Researcher: The target is a bacterial MIP18 family-like domain-containing protein, and the binder is a 78-residue minibinder.

Target sequence: MTREEVYQAIEKVEHPEIAATLVELGMILDISVQGQTATVAMALPTLGIPEMVQVALSDSLRQPIENLGLKMEVEFFEMTDQAKNNFFQMAQARWKGSI

Starting binder: GESPAEILNRILARAGGNYVIRRLDGDNRVIYPREAARRLRRELIRLFPEYRRRYRETGDERIFLVLIWILMIIRMLQ

Predicted structure:
């Protein structure tokens, strides 16, 4: 499996609580495939998040990647200031919950 | 100031979060005490309106992110 095939598998995956894809939110930085493992570099507006949130974020990517016969690993990185601004603007506009 | 992660950790402590949720390689199960997970979910649902009101009153992006995370946890523990 190539990086491009993994990207195609996950490019339309939406955030569970925001009506936008993880790609649109700027949350997918890079994908690497080595052996039978796909490693997704995810960007977050802040680091140090509880494990429960880490699992919840990564779970949406697991099924598409495992359907390719790959084991998934996720690494988290902090967004740049510009990426954070874009994330919050889009997330607030497209949040599925009512304010 | 306090980070969104610090805020959420305080909320989890108030809600009685004393378990670890893990996904084992090759296993589709999240391993946690069932009763504790149900209690945590119920308490997060109970606390959510308080933090939503704080966000509405302040526009604080940190609280917005915390609200998103609470909903994600509630969904995961369903």
């Amino acid at each position: 499996m190539t990086r491009e095939e993994v990207y195609q598998a996950i490019e339309k995956v939406e955030h569970p609580e925001i009506a936008a894809t993880l790609v649109e939110l700027g949350m997918i930085l890079d994908i690497s495939v080595q052996g039978q493992t796909a490693t997704v570099a995810m960007a977050l507006p802040t680091l140090g998040i509880p494990e429960m949130v880490q699992v919840a974020l990564s779970d949406s990517l697991r099924q598409p990647i495992e359907n390719l016969g790959l084991k998934m690993e996720v690494e988290f990185f902090e967004m740049t200031d510009q990426a954070k601004n874009n994330f919050f603007q889009m997330a607030q506009a497209r949040w599925k919950g009512s304010i | 100031g306090e980070s969104p992660a610090e805020i959420l950790n305080r909320i989890l402590a108030r809600a009685g979060g004393n378990y670890v949720i893990r996904r084992l390689d090759g296993d589709n199960r999240v391993i946690y005490p069932r009763e504790a997970a149900r209690r945590l979910r119920r308490e997060l649902i109970r606390l959510f309106p308080e933090y939503r009101r704080r966000y509405r009153e302040t526009g604080d992006e940190r609280i917005f992110l915390v609200l998103i995370w609470i909903l994600m946890i509630i969904r995961m523990l369903q």

Where does it sit?

Modeller: On a largely hydrophobic surface that includes the target's Pro45 to Leu57 stretch, the loop around Glu17, and Phe87, Phe88 and Trp95. The binder's third helix supplies most of the contact. Every structure and binding effect here is computed, not measured.

Researcher: Each round edits the parent, the best binder so far. What does leucine 65 to phenylalanine do?

Modeller: It is predicted to be deleterious. Leu65, in the third helix, rests against the target's Pro45, Phe87 and Phe88. The new ring keeps both phenylalanines but loses Pro45, suggesting that a branched side chain fits this spot better.

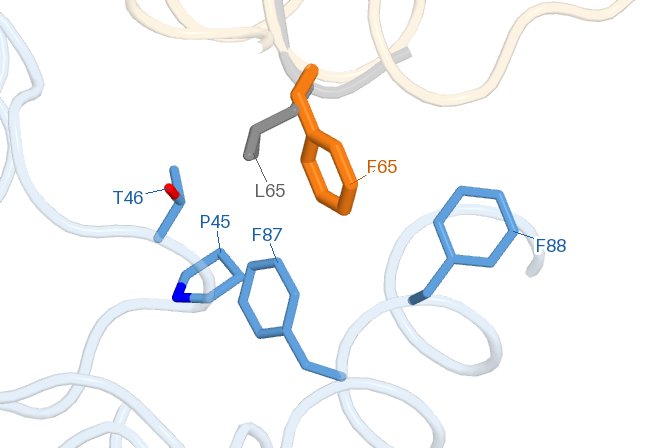
Leucine 65 to phenylalanine, with the old side chain gray, the new one orange, and target Pro45, Thr46, Phe87 and Phe88 blue. In every panel, a dashed line is a polar contact in that particular model; the discussion ignores those that don't recur across predictions.

Researcher: And phenylalanine 48 to tyrosine with methionine 72 to arginine?

Modeller: Predicted binding is greatly reduced, and no reliable complex emerges. Binder Phe48 lay against the target's Trp95, and binder Met72 against its His15, Pro16, Ala56 and Leu57. Burying a charge in that mostly nonpolar hollow is probably costly, though the tyrosine may contribute.

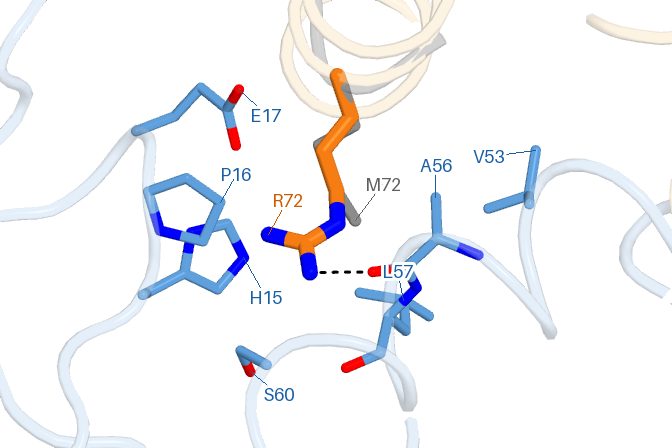
Methionine 72 to arginine, near target His15, Pro16, Ala56 and Leu57.

Researcher: What about arginine 56 to leucine, in the second helix?

Modeller: That is predicted to be beneficial, and it enters the parent. Arg56 touched the target's Ile99, whereas the leucine makes no lasting contact. Binder Phe48 now reaches Ile99, and binder Tyr55 trades Ile99 for the target's Trp95. The gain may come from neighbours settling differently.

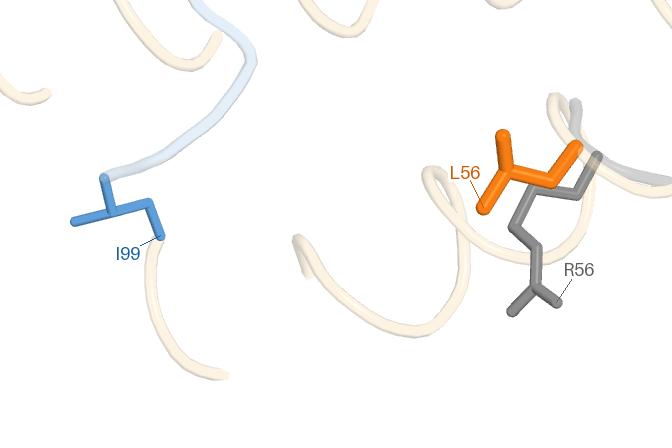
Arginine 56 to leucine, with target Ile99.

Researcher: Isoleucine 45 to arginine, together with isoleucine 68 to valine?

Modeller: Predicted binding is improved, so both are carried forward. Binder position 45 touches the target's Ile99 before and after. The smaller Val68 stays on target Trp95 but leaves Glu17, and binder Phe48 gains contact with Trp95. Withdrawing a nonpolar group from an acid might help, but the edits are not separated.

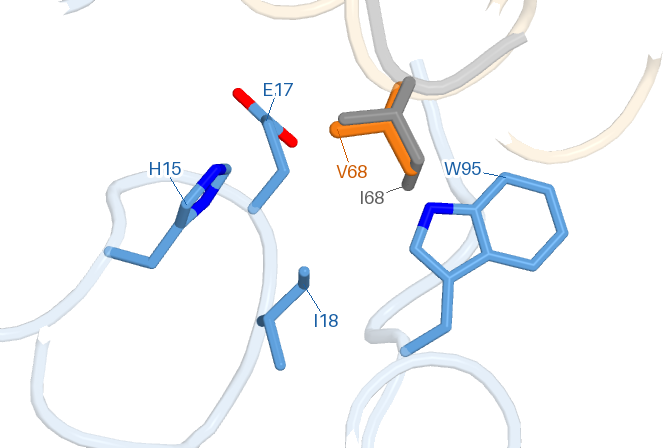
Isoleucine 68 to valine, near target Glu17 and Trp95.

Researcher: How does leucine 65 to glutamate fare with arginine 75 to methionine?

Modeller: The pair is predicted to impair binding severely, leaving the placement uncertain. Binder Arg75 formed a salt bridge with target Glu17 and a hydrogen bond to the Pro16 backbone, and methionine can do neither. Glutamate also brings charge to Leu65's hydrophobic patch. Either could be responsible.

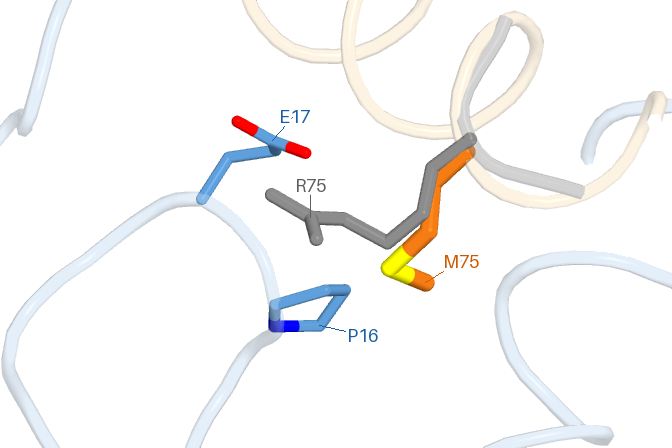
Arginine 75 to methionine, laid onto the parent's pose beside target Pro16 and Glu17.

Researcher: Phenylalanine 64 to serine, plus leucine 65 to methionine?

Modeller: The variant is far inferior by the score, with no dependable docking. Binder Phe64 spanned the target's Phe88, Ala91, Gln92 and Trp95, a surface serine is too small to cover. That seems the likelier cause, although Leu65 changes too.

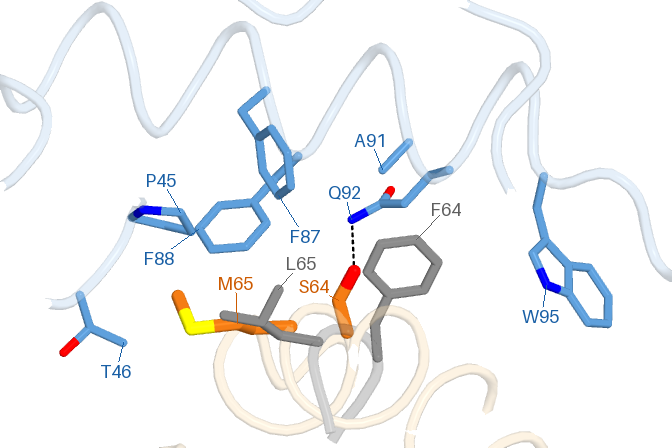
Phenylalanine 64 to serine and leucine 65 to methionine, near target Pro45, Phe87, Phe88 and Trp95.

Researcher: What happens with arginine 45 to phenylalanine?

Modeller: It is predicted to be neutral, and the parent keeps arginine. Both side chains lie against the target's Ile99, as the original isoleucine did, so a positive charge appears unnecessary here.

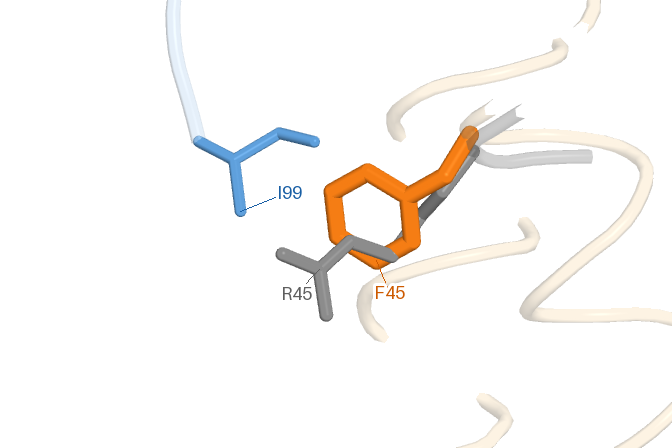
Arginine 45 to phenylalanine, beside target Ile99.

Researcher: Arginine 23 to tyrosine and glutamate 61 to aspartate?

Modeller: Predicted binding is essentially unchanged. Binder Arg23, in the first strand, only grazed the target's Glu51 and Arg62, and tyrosine holds no contact. Asp61 stays on target Phe88 and gains a hydrogen bond to Gln92 while binder Tyr55 loses its own, perhaps an even exchange.

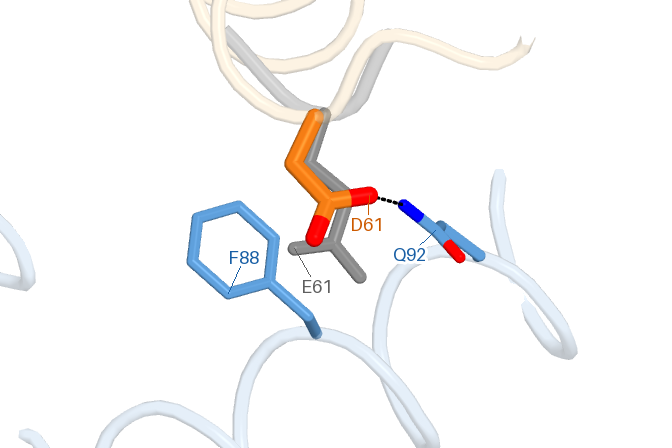
Glutamate 61 to aspartate, with target Phe88 and Gln92.

Researcher: And leucine 40 to isoleucine with leucine 65 to glutamate?

Modeller: Together they are predicted to be deleterious. Binder position 40, in the second helix, largely slips off the target's Met52. Glu65 gains a hydrogen bond to target Thr46 but loses Phe87. The polar bond apparently does not repay the lost hydrophobic contact.

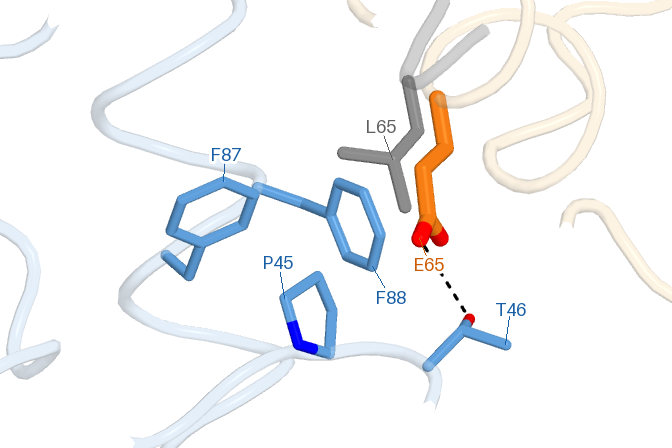
Leucine 65 to glutamate, among target Pro45, Thr46, Phe87 and Phe88.

Researcher: Arginine 23 to histidine, with glutamate 61 to leucine?

Modeller: The variant is level with the parent by the score. Binder His23 merely brushes target Glu51, and Leu61 lies against target Phe88 and Gln92. Position 61 seems to accept acidic and nonpolar side chains alike.

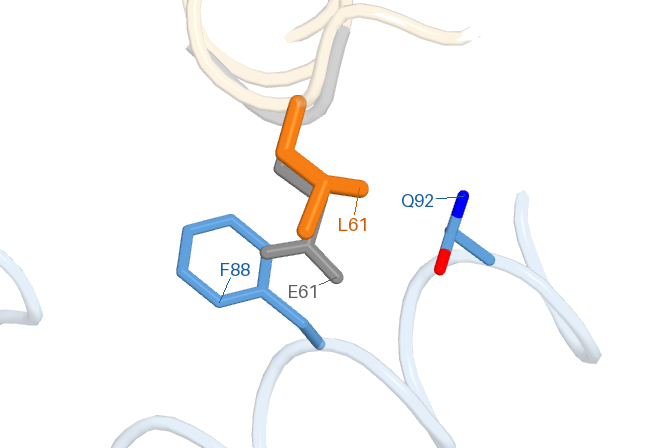
Glutamate 61 to leucine, with target Phe88 and Gln92.

Researcher: In the first helix, what does leucine 8 to valine do?

Modeller: Predicted binding stays about the same. The shorter side chain still reaches the target's Pro50, and binder Leu12 switches from Pro50 to Met52. This edge seems able to absorb a little trimming.

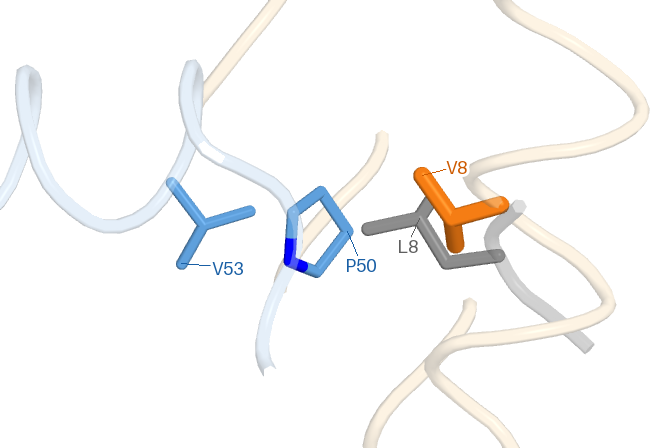
Leucine 8 to valine, near target Pro50 and Val53.

Researcher: Isoleucine 73 to phenylalanine and methionine 76 to phenylalanine?

Modeller: They are predicted to be strongly deleterious. Binder Phe73 keeps the target's Met52 and Val53, but Phe76 gives up Met52 and Val55, lying on Ala56 and Asp59. Binder Leu40 also loses Met52, and Phe48 loses Trp95. The rigid rings may crowd the helices apart, though neither is tested alone.

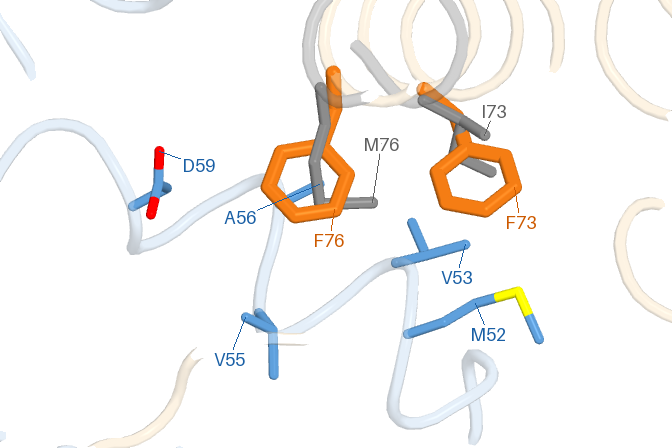
Isoleucine 73 and methionine 76, each to phenylalanine, along target Met52, Val53, Val55, Ala56 and Asp59.

Researcher: What about tryptophan 69 to glutamate?

Modeller: It is predicted to be neutral. Binder Trp69 covered the target's Thr46, Ile49 and Val53. Glutamate keeps only Val53, which binder Met72 now also touches. The contacts don't explain why so drastic a swap is tolerated.

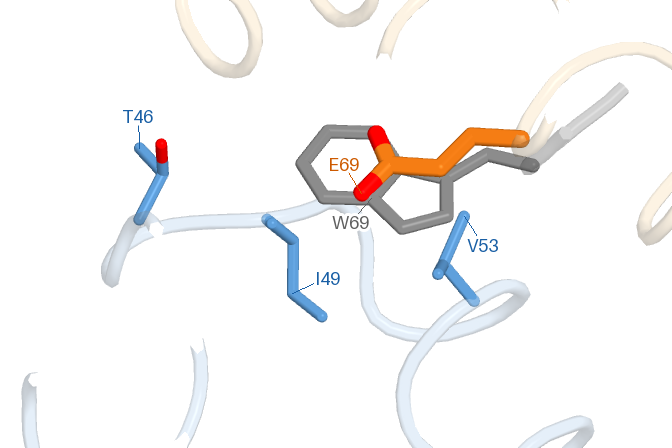
Tryptophan 69 to glutamate, with target Thr46, Ile49 and Val53.

Researcher: Alanine 5 to leucine, along with arginine 23 to tyrosine?

Modeller: Predicted binding is unchanged. Binder position 5 moves from the target's Ile49 to Gly48 and Pro50, while binder Leu12 loses Pro50 and Tyr23 again finds no stable partner. Contact seems to be redistributed more than added.

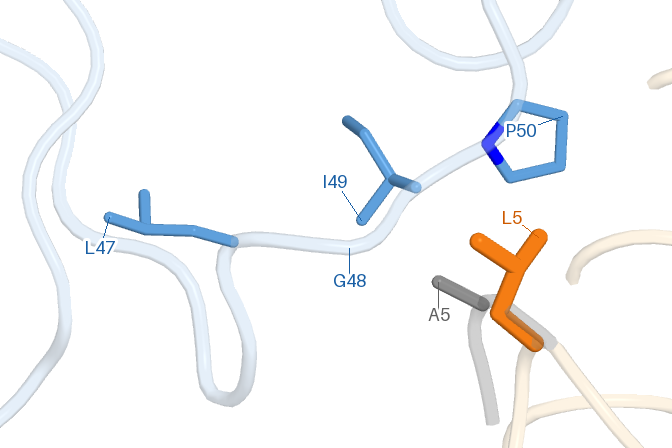
Alanine 5 to leucine, beside target Gly48, Ile49 and Pro50.

Researcher: Asparagine 28 to glutamate, with leucine 65 to glutamate?

Modeller: Predicted binding is sharply reduced. Binder position 28, in the second strand, goes from skimming target Arg62 to resting on nonpolar Val55. Glu65 keeps target Pro45 and hydrogen bonds to Thr46, but loses Phe87 and Phe88. Every variant carrying Glu65 scores lower, which implicates it, although it never appears alone.

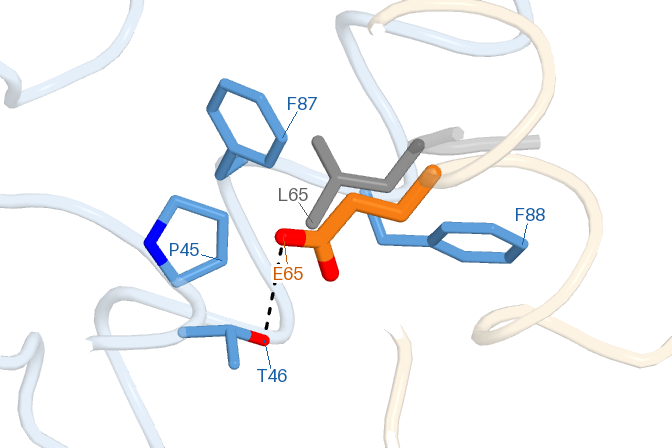
Leucine 65 to glutamate, with target Pro45, Thr46, Phe87 and Phe88.

Researcher: And asparagine 9 to phenylalanine with leucine 71 to glycine?

Modeller: They are predicted to improve binding, and both join the parent. Binder Asn9 hardly reached the target's Pro50, whereas the ring covers Ile49 and Pro50. Gly71 largely gives up the leucine's contacts with target Glu17, Trp95 and Ile99. Meanwhile binder Arg52 meets Trp95, and binder Arg45 hydrogen bonds to the Ile99 backbone. Added hydrophobic cover, room for the target's tail, or both could account for it.

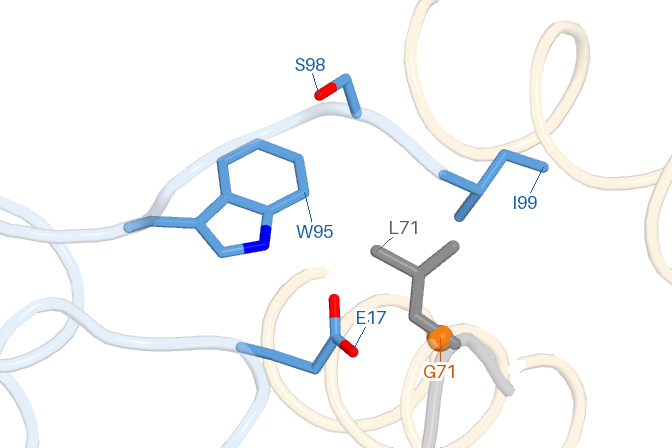
Leucine 71 to glycine, near target Glu17, Trp95 and Ile99.

Researcher: Leucine 12 to histidine, plus glutamate 61 to aspartate?

Modeller: This variant is inferior by the score. Binder His12 leaves the target's Pro50 and scarcely meets Met52, and binder Phe9 loses Ile49 and Pro50. Asp61 retains glutamate's contacts with target Phe88 and Gln92 and appeared in a neutral pair earlier, so the more polar histidine is the likelier cause.

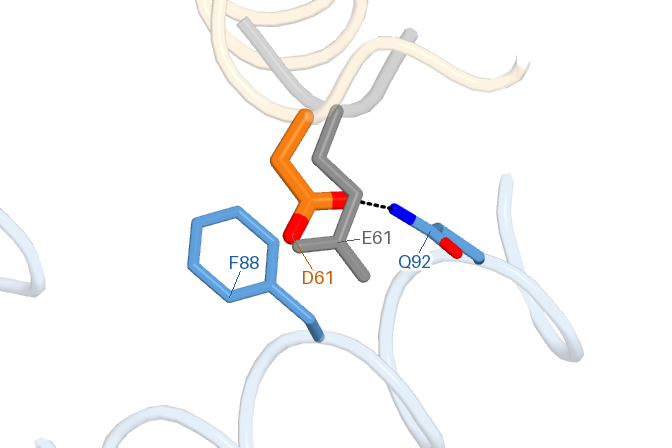
Glutamate 61 to aspartate, beside target Phe88 and Gln92.

Researcher: Alanine 13 to aspartate and aspartate 27 to histidine?

Modeller: The pair is predicted to be neutral and is not kept. Binder position 13 stays clear of the target. In a binder loop, His27 replaces a like-charge approach to target Glu66 with a hydrogen bond, and touches Arg62. That looks favorable, so the contacts leave the flat outcome unexplained.

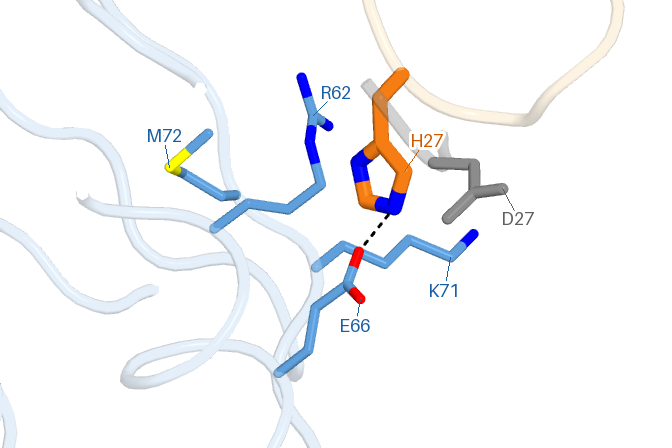
Aspartate 27 to histidine, near target Arg62 and Glu66.

Researcher: Which design is best overall?

Modeller: The one combining asparagine 9 to phenylalanine, isoleucine 45 to arginine, arginine 56 to leucine, isoleucine 68 to valine and leucine 71 to glycine. It is far superior to the start by the score, with a confidently predicted interface.

Final binder: GESPAEILFRILARAGGNYVIRRLDGDNRVIYPREAARRLRRELRRLFPEYRRRYLETGDERIFLVLVWIGMIIRMLQ

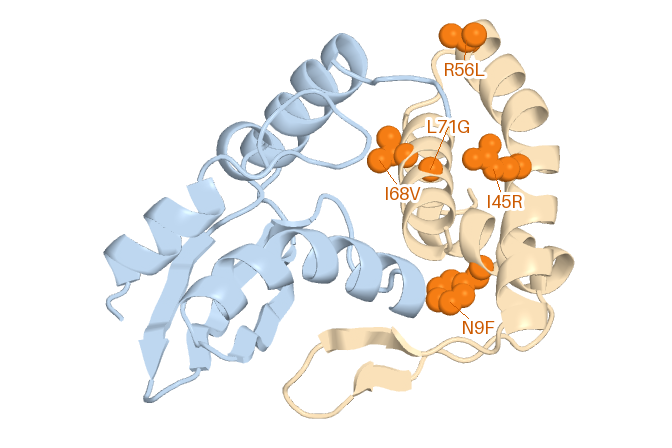
The final complex, with the target pale blue, the binder pale orange and side chains that differ from the start as orange spheres.

Researcher: So what does this target want from a binder?

Modeller: The predictions favor a hydrophobic third helix with carefully sized side chains. Binder Phe64 covers the target's Phe88 and Trp95, and Leu65 fits Pro45, Phe87 and Phe88. Binder Met72, Ile73 and Met76 line the target helix from Met52 to Leu57, and Arg75 pairs with target Glu17. Of these, only Leu65 is edited alone, so the others' importance is inferred from paired edits and contacts.

Around that core, the predictions favor nonpolar binder residues at 8, 9 and 12 over target Pro50, and Phe48 against Trp95. They also favor leucine over arginine at binder position 56 and, less certainly, small residues at 68 and 71. Binder positions 23, 45, 61 and 69 tolerate the changes tried.

They argue against a ring at binder position 65 and, on paired evidence, against charge at 65 or 72, serine at 64, histidine at 12, methionine at 75, and rings at both 73 and 76.